A tyrosine stands on a helix of the target, in a patch it shares with a strand-borne tryptophan and several glutamates. The target is an AP2-like integrase N-terminal domain-containing protein from Phytohabitans, possibly just one domain of it, and the binder is a 118-residue nanobody. Every structure and binding effect described here is computed, and none is measured.

Target sequence: MARLAKLVEQANLISHEPIPGTPGVLVQVQLHHDRDRGWWEVTARETRGDRRKTQQRYQSEQEAQEVLGRVYALYEGQGRWEVQNYRER

Starting nanobody: QVQLVESGGGLVQAGGSLRLSCAASGSDLSDVVTGWYRQAPGKQRDFLAVILKSGSIEYADSVKGRFTISRDNAKNTAYLQMNSLKVEDTAVYYCAAYKVGRRIKRYWGQGTQVTVSS

Folding the sequences together gives this model.
């Protein structure tokens, strides 16, 4: 039986220069937590070009959070991050 | 509240070197992701280098081999050593800190001007 991973955080990198008819979001990053298996999963998806998607699982929240920080830092100059947190709403 | 202050910018001849400093207060740099960026007039802000809480480092391809990021936790200061400077490196340089946890908190310095003359 598949266990639903809970979305904990989502971030969208919004283009500084939106082009009509194209996605304004350049990159979407999501953090999921699977309580049953203990994974923290980071998914990053580009919305333009090759539309690459990466997905990696980590055994600790600290590892996953460091990866989120890396992604935010690497892309910061390309746009503006909008972050949504779903923890304990 | 984390505050970041850049210093060490100035005028330098092509081929020269500068070391930028980013002094932090309000949080330990060992607890954040620290990055260096630059922005030239009329251009997007460029990623240059990042040092993670773990100490792992990444560079933009355009500066790899010329620029070195480092962090001195005792002084709560990050550095960007810039060597073999070119005219195209002329920009305002910024440091930033990312405190990652329940929410991402981002902090920027005011910037320091670097001008490279031929």
């Amino acid at each position: 039986m598949a266990r639903l991973a809970k979305l904990v955080e989502q971030a969208n990198l919004i283009s500084h220069e939106p082009i009509p008819g194209t996605p304004g979001v350049l990159v979407q990053v999501q953090l999921h937590h699977d309580r049953d298996r203990g994974w923290w999963e980071v998914t990053a998806r580009e919305t333009r070009g090759d539309r690459r998607k990466t997905q990696q699982r980590y055994q600790s929240e600290q590892e996953a959070q460091e990866v989120l920080g890396r992604v935010y830092a690497l892309y910061e100059g390309q746009g503006r991050w909008e972050v949504q947190n779903y923890r304990e709403r | 509240q984390v505050q970041l202050v850049e210093s060490g910018g100035g005028l330098v001849q092509a081929g020269g070197s500068l070391r930028l400093s980013c002094a932090a207060s309000g949080s330990d740099l060992s607890d954040v992701v620290t990055g260096w960026y630059r922005q030239a007039p009329g251009k997007q802000r460029d990623f240059l280098a990042v040092i993670l809480k773990s100490g792992s480092i990444e560079y933009a391809d355009s500066v790899k081999g010329r620029f070195t990021i480092s962090r001195d936790n005792a002084k709560n200061t990050a550095y960007l050593q810039m060597n073999s400077l070119k005219v195209e490196d002329t920009a305002v340089y910024y440091c930033a800190a990312y405190k990652v946890g329940r929410r991402i908190k981002r902090y920027w310095g005011q910037g320091t001007q670097v001008t490279v003359s031929s």

Residues are numbered sequentially along each chain, not by an antibody scheme. All swaps are in the binder's loops, CDR1, CDR2 and CDR3, and each variant is built on the running best and compared with it. The starting nanobody is the first running best, although it cannot be placed reliably on the target.

## Variant 1: V33R and G101Y

Relative to the running best, V33R in CDR1 with G101Y in CDR3 weakens the predicted association with the target. Both swaps replace a small residue with a bulky one. Neither design has a trustworthy binding position, so contacts cannot explain the decline. The starting nanobody stays.

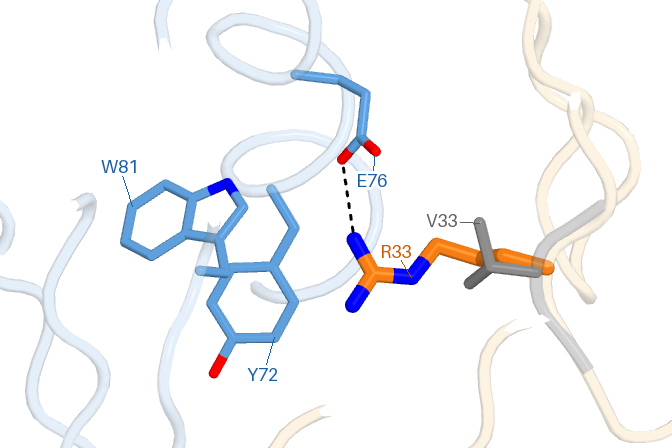
V33R near target Tyr72, Glu76 and Trp81, with the old binder laid onto the new pose, the old side chain gray, the new one orange and target residues blue. Only one of the repeated predictions is pictured each time, with dashes for its possible hydrogen bonds; the text goes by what most predictions agree on, which may be fewer bonds.

## Variant 2: K53P and R102Y

Introduced into the running best, K53P in CDR2 and R102Y in CDR3 produce a predicted gain in binding. A defined pose emerges: Pro53 rests against target Glu66, while Tyr102 lies against target Arg87 and hydrogen-bonds through its backbone to Asn85. Proline may steady CDR2, and an aromatic ring plausibly suits an arginine neighbour better than another positive charge does. The two effects cannot be separated, and both swaps are carried forward.

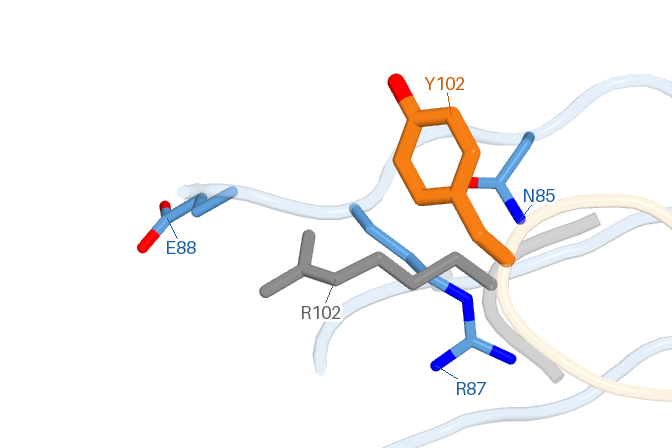
R102Y beside target Asn85, Arg87 and Glu88.

## Variant 3: Y98M and V100S

The Y98M and V100S variant's predicted affinity for the target decreases. In the running best, CDR3's Tyr98 covers Tyr72, Ala73 and Glu76 on the target helix and hydrogen-bonds to Glu76, while Val100 leans on Gln65. With a flexible methionine and a small serine in their places, the pose becomes uncertain, perhaps because the loop loses shaped surface against the helix. Neither swap is kept.

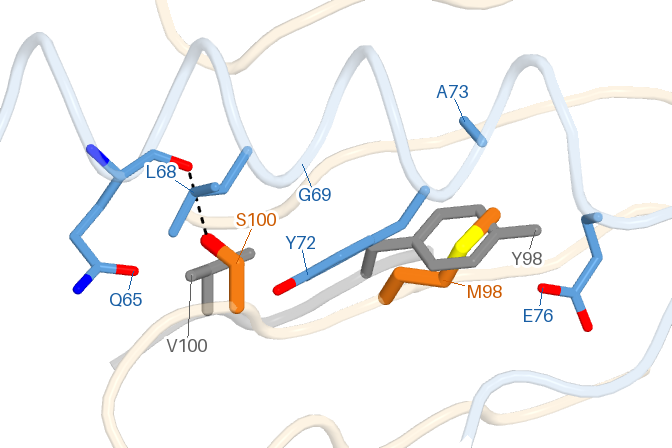
Y98M and V100S along target Gln65, Gly69, Tyr72, Ala73 and Glu76.

## Variant 4: R103G

The CDR3 swap R103G in the binder strengthens predicted binding to the target. Arg103 has no lasting contact, whereas Gly103 makes a backbone hydrogen bond to Glu9 on a target strand. Binder Gly101 also gains a backbone bond to target Gln65, although Tyr102 loses its bond to Asn85. Glycine's freedom probably lets the loop settle where its main chain can reach these partners. This becomes the running best.

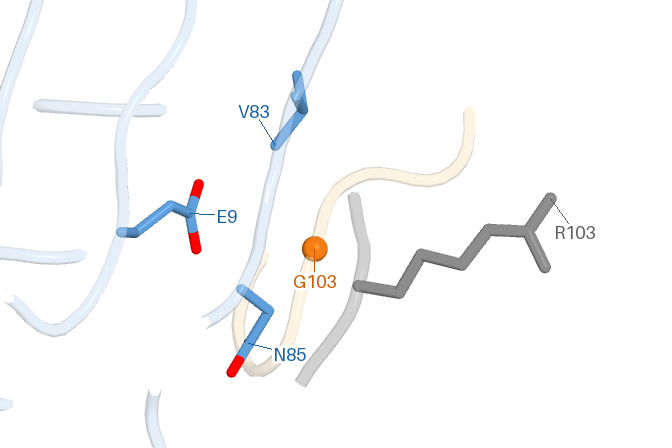
R103G near target Glu9, Val83 and Asn85.

## Variant 5: G101R and G103L

The G101R and G103L variant is predicted to bind the target less well. The glycines' backbone bonds to target Gln65 and Glu9 disappear. In exchange, Arg101 only grazes Gln65, and Leu103 brushes Val83 and Asn85. Large side chains seem to disturb this turn while adding little surface contact, and the glycines stay.

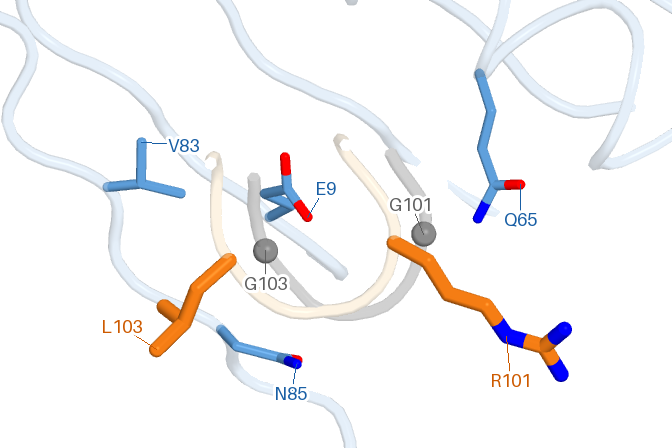
G103L and G101R with target Glu9, Gln65, Val83 and Asn85.

## Variant 6: G101P and Y102F

Relative to the running best, G101P with Y102F weakens the modelled association. Phe102 meets target Arg87 just as the tyrosine does, but Pro101 loses the backbone bond to target Gln65 and keeps only a faint touch. Proline has no amide hydrogen and restricts the main chain, which makes it the likelier cause, though the swaps are not tested apart. Both are dropped.

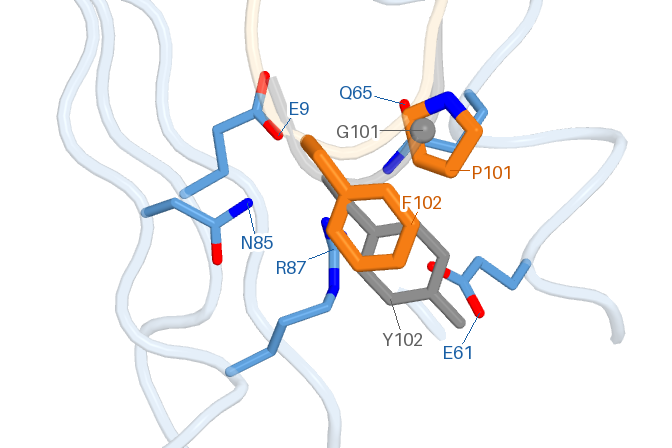
Y102F and G101P near target Gln65, Asn85 and Arg87.

## Variant 7: L52F

Introduced into the running best, L52F produces a large loss in predicted binding. Leu52 in CDR2 nestles against Glu66 and Arg70 of the target helix, whose side chains offer greasy stems beneath their charged tips. With phenylalanine, the binder can no longer be placed with confidence. The rigid ring is probably too large or the wrong shape for this spot, and leucine is retained.

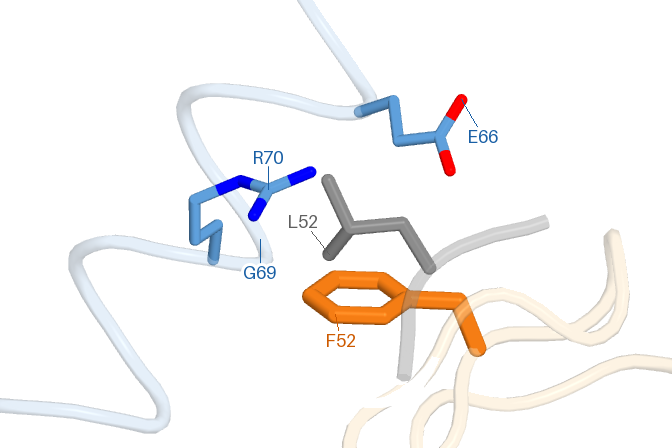
L52F facing target Glu66, Gly69 and Arg70.

## Variant 8: V100S

The V100S variant's computed affinity decreases. Ser100 still lies against target Gln65, as valine does, but the backbone bonds from binder Gly101 to Gln65 and from Gly103 to target Glu9 are lost. The effect therefore reaches beyond the swapped residue, suggesting that a branched side chain here helps hold the following turn in shape. Valine stays.

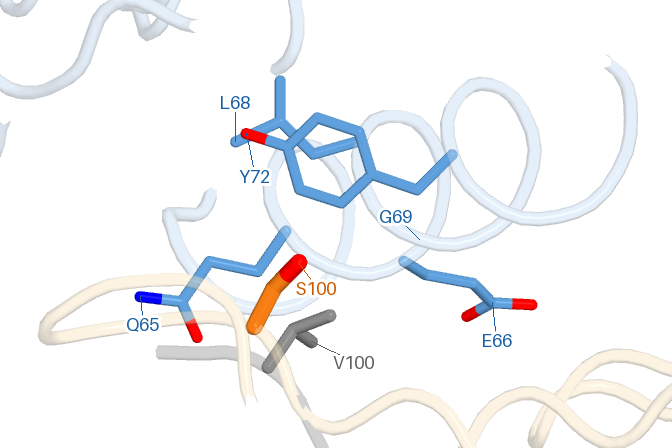
V100S beside target Gln65, Glu66, Leu68, Gly69 and Tyr72.

## Variant 9: Y98F and V100T

The CDR3 swaps Y98F and V100T in the binder strengthen predicted binding. Phe98 keeps the ring against target Ala73 and Glu76 while giving up the hydrogen bond to Glu76, so that bond appears dispensable. Thr100 trades valine's firmer contact with target Gln65 for light touches on Gln65, Gly69 and Tyr72, and binder Gly101 gains a backbone bond to target Arg87. Threonine preserves valine's branching, which may support the turn. The pair is carried forward, with the credit undivided.

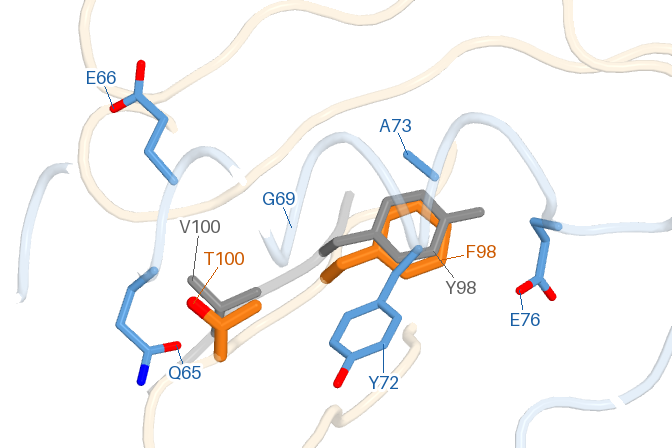
Y98F and V100T along target Gln65, Gly69, Tyr72, Ala73 and Glu76.

## Variant 10: V33T and I104L

The V33T and I104L variant is expected to bind the target better. Thr33 sits over target Gly69 much as valine does. Leu104 keeps isoleucine's contacts with target Tyr72 and Val83 and also reaches Trp81. Fuller coverage of this hydrophobic patch is a plausible explanation, though the threonine may contribute too. Both swaps enter the running best.

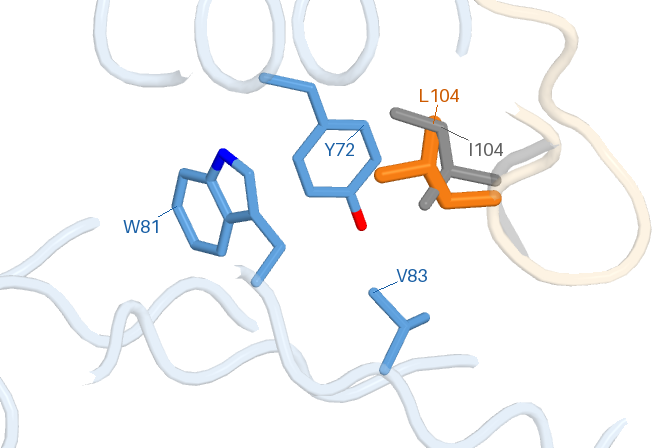
I104L against target Tyr72, Trp81 and Val83.

## Variant 11: L104T

Relative to the running best, L104T leaves the predicted association about the same. Thr104 keeps target Tyr72, gives up Trp81 and Val83, and bonds to Glu9 through both backbone and side chain. Binder Gly103 gains a backbone bond to target Asn85, and Arg106 settles against Trp81. Meanwhile Thr100, which in the running best bonds to target Gln65 and touches Tyr72, now simply rests on Gln65. The gains and losses appear to cancel, and leucine stays.

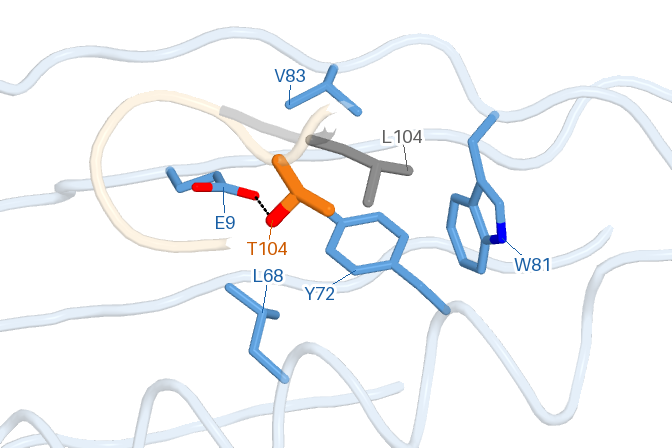
L104T among target Glu9, Leu68, Tyr72, Trp81 and Val83.

## Variant 12: T33V and G101R

Introduced into the running best, T33V and G101R produce a loss in modelled binding. Val33 preserves the contact with target Gly69. Arg101, however, replaces glycine's backbone bonds to target Gln65 and Arg87 with glancing contacts on those residues and Asn85. The lost bonds, and perhaps a positive charge close to Arg87, are the more evident costs. Neither swap is kept.

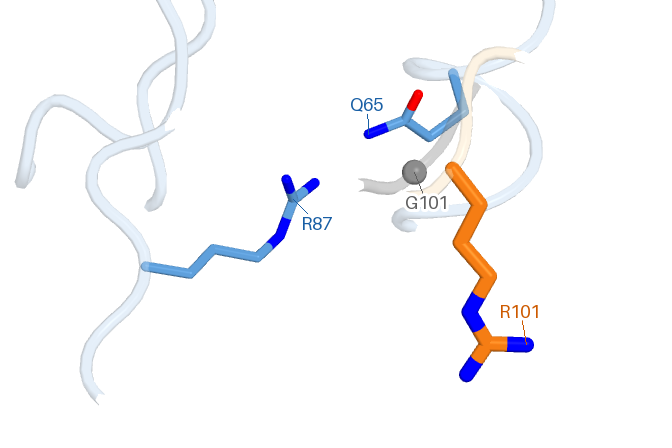
G101R near target Gln65 and Arg87.

## Variant 13: E58Q and R106A

The E58Q and R106A variant's predicted affinity decreases sharply. Glu58 in CDR2 forms a salt bridge with target Arg70 and lies against Leu74, while neutral Gln58 retains only a hydrogen bond to Arg70. Ala106 loses the arginine's slight contact with target Glu76 and Trp81. The broken charge pair is the likelier cause, although removing a positive charge near Glu76 could also matter. The running best is unchanged.

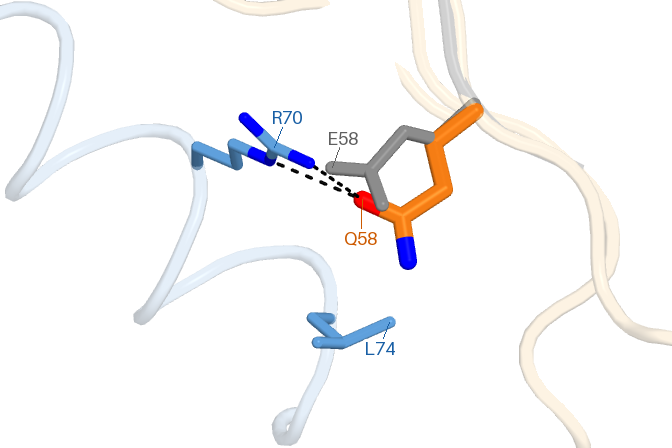
E58Q beside target Arg70 and Leu74.

## Variant 14: V50I and P53R

The CDR2 swaps V50I and P53R in the binder leave predicted binding roughly as it is. Val50 only skims target Ala73 and Leu74, whereas the longer Ile50 sits firmly against Arg70 and Leu74. Arg53 exchanges proline's contact with target Glu66 for a backbone hydrogen bond, with no salt bridge despite the opposite charges. Either both swaps are tolerated or their effects offset, and neither is adopted.

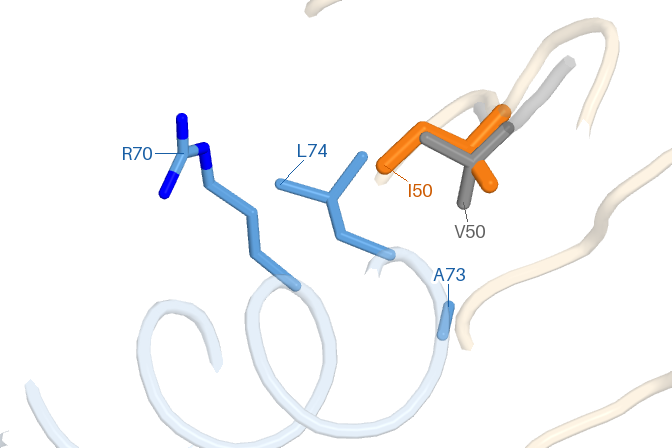
V50I facing target Arg70, Ala73 and Leu74.

## Variant 15: T33H and G103L

The T33H and G103L variant is predicted to bind much worse. His33 keeps target Gly69, adds contact with Glu66 and bonds to its backbone, and binder Tyr102 picks up target Asn85. Leu103, though, loses glycine's bond to target Glu9 and finds no stable partner. The added contacts do not compensate, and the histidine ring may itself crowd the helix. Both swaps are discarded.

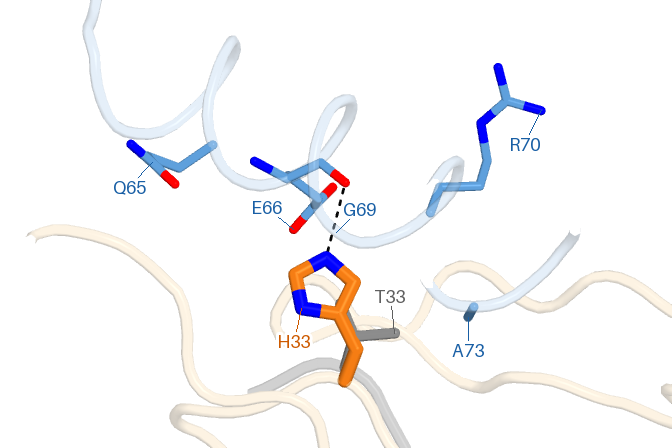
T33H over target Gln65, Glu66, Gly69, Arg70 and Ala73.

## Variant 16: T33K and G101T

Relative to the running best, T33K with G101T greatly weakens the predicted association. The binder no longer has a dependable pose, leaving no assurance of Thr33's seat on target Gly69 or Gly101's bonds to Gln65 and Arg87. A long lysine may not fit so close to the helix, and a branched threonine may not allow the turn that glycine makes. Neither is carried forward.

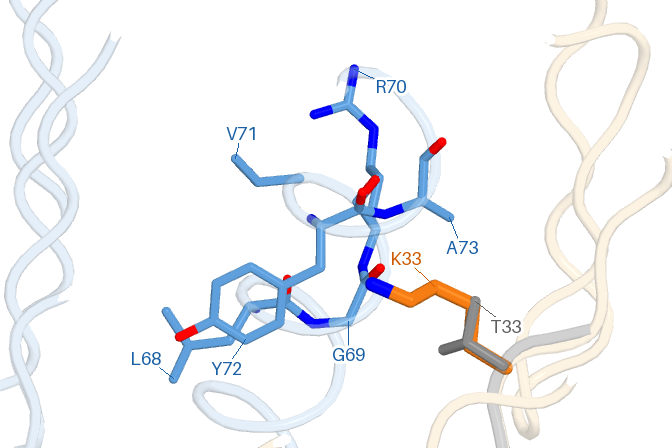
T33K near target Gly69, Arg70, Tyr72 and Ala73, with the variant laid onto the earlier design's pose.

## Variant 17: S54Y, F98H, T100P and Y102W

Introduced into the running best, S54Y, F98H, T100P and Y102W produce a large predicted loss in binding. Each replaces a contacting residue: Ser54 bonds to target Glu66, Phe98 covers Tyr72, Ala73 and Glu76, Thr100 engages Gln65 and Tyr72, and Tyr102 lies against Arg87. The variant's placement is too uncertain to reveal new contacts. Added bulk, a more polar ring and a constrained backbone could each contribute, and the set is dropped.

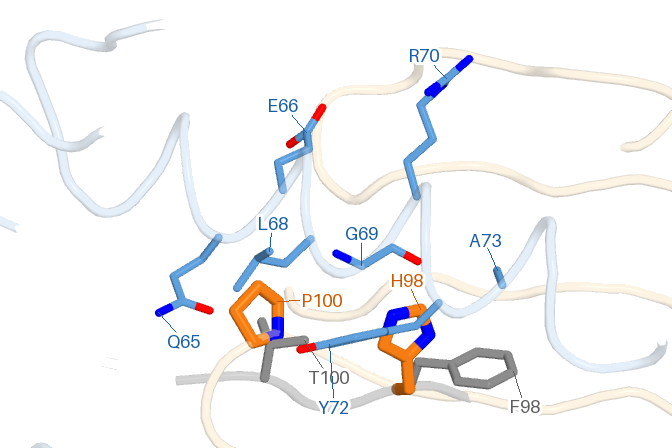
F98H and T100P along target Gln65, Gly69, Tyr72 and Ala73, with the variant laid onto the earlier design's pose.

## Variant 18: S54T and L104V

The S54T and L104V variant's modelled affinity decreases steeply. Thr54 keeps serine's backbone and side-chain bonds to target Glu66 and adds some contact with it. Val104 holds target Tyr72 but falls short of Trp81 and Val83. Threonine at 104 is similar in size and is tolerated, so valine may suffer from shedding that surface without bonding to Glu9 in return. A cost from Thr54 cannot be excluded, and neither swap is kept.

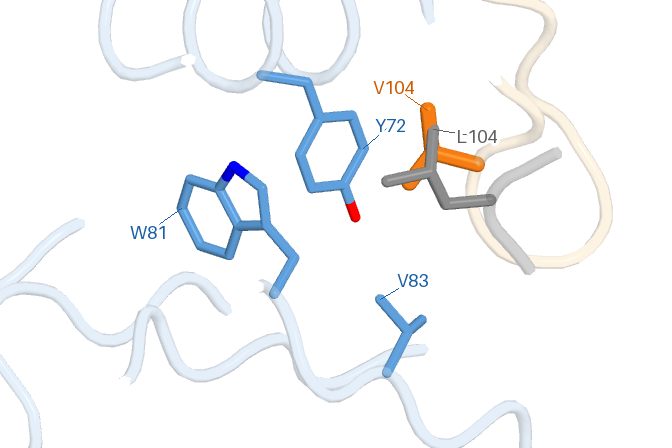
L104V beside target Tyr72, Trp81 and Val83.

## Variant 19: D28P, D31T, L104T and R106Q

The swaps D28P and D31T in the binder's CDR1, with L104T and R106Q in CDR3, strengthen predicted binding. Thr104 again trades target Trp81 and Val83 for bonds to Glu9 while keeping Tyr72, and Thr100 again gives up Tyr72 and its bond to Gln65, against which it now rests. Gln106 turns arginine's faint contacts into a hydrogen bond with target Glu76.

Positions 28 and 31 make no lasting contact before or after, though losing their negative charges may help near an acidic site. Since L104T alone is about neutral, the gain seems to need at least one of the other swaps. All four are kept.

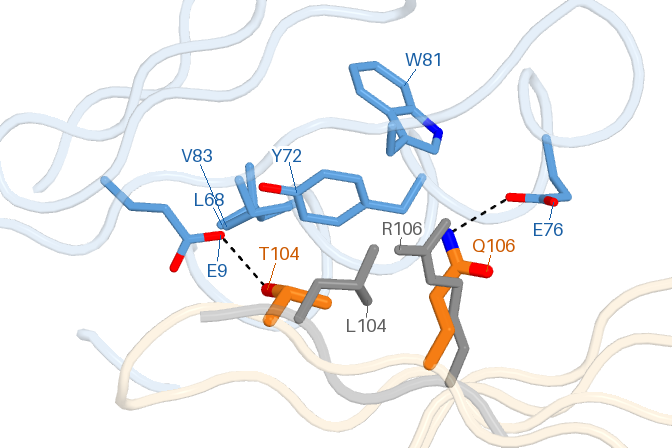
L104T and R106Q with target Glu9, Tyr72, Glu76, Trp81 and Val83.

## The overall best

Variant 19 is the overall best, with far better predicted binding than the start and a confidently modelled interface. It carries D28P, D31T, V33T, K53P, Y98F, V100T, R102Y, R103G, I104T and R106Q.

Final nanobody: QVQLVESGGGLVQAGGSLRLSCAASGSPLSTVTTGWYRQAPGKQRDFLAVILPSGSIEYADSVKGRFTISRDNAKNTAYLQMNSLKVEDTAVYYCAAFKTGYGTKQYWGQGTQVTVSS

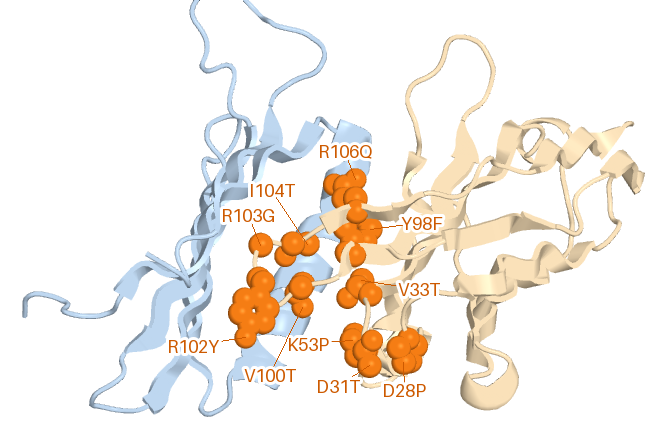
The whole final complex, with the target pale blue, the binder pale orange and side chains that differ from the start as orange spheres.

## What this target wants

Along the target helix, the predictions favor close-fitting binder side chains: a small threonine or valine at 33 over Gly69, leucine at 52 against Glu66 and Arg70, and phenylalanine or tyrosine at 98 across Tyr72, Ala73 and Glu76. Binder Ser54 supplies a hydroxyl for target Glu66, Glu58 a negative charge for Arg70, and Gln106 an amide for Glu76. The unchanged framework helps too, with Tyr37 and Trp108 against target Glu76, Phe47 against Leu74, and Gln44 bonded to Glu17.

In CDR3, they favor a branched residue at 100 followed by glycine, tyrosine and glycine, a turn whose backbone reaches target Gln65, Arg87, Asn85 and Glu9 while the ring lies on Arg87. Position 104 does well either as leucine covering target Tyr72, Trp81 and Val83, or as threonine bonding to Glu9.

The clearest things to avoid in the binder are phenylalanine at 52 and serine at 100, each predicted to weaken binding on its own. On evidence from combined swaps, the predictions also disfavor replacing Gly101 or Gly103, placing a large residue at 33, neutralizing Glu58, removing the benzene ring at 98, or using valine at 104.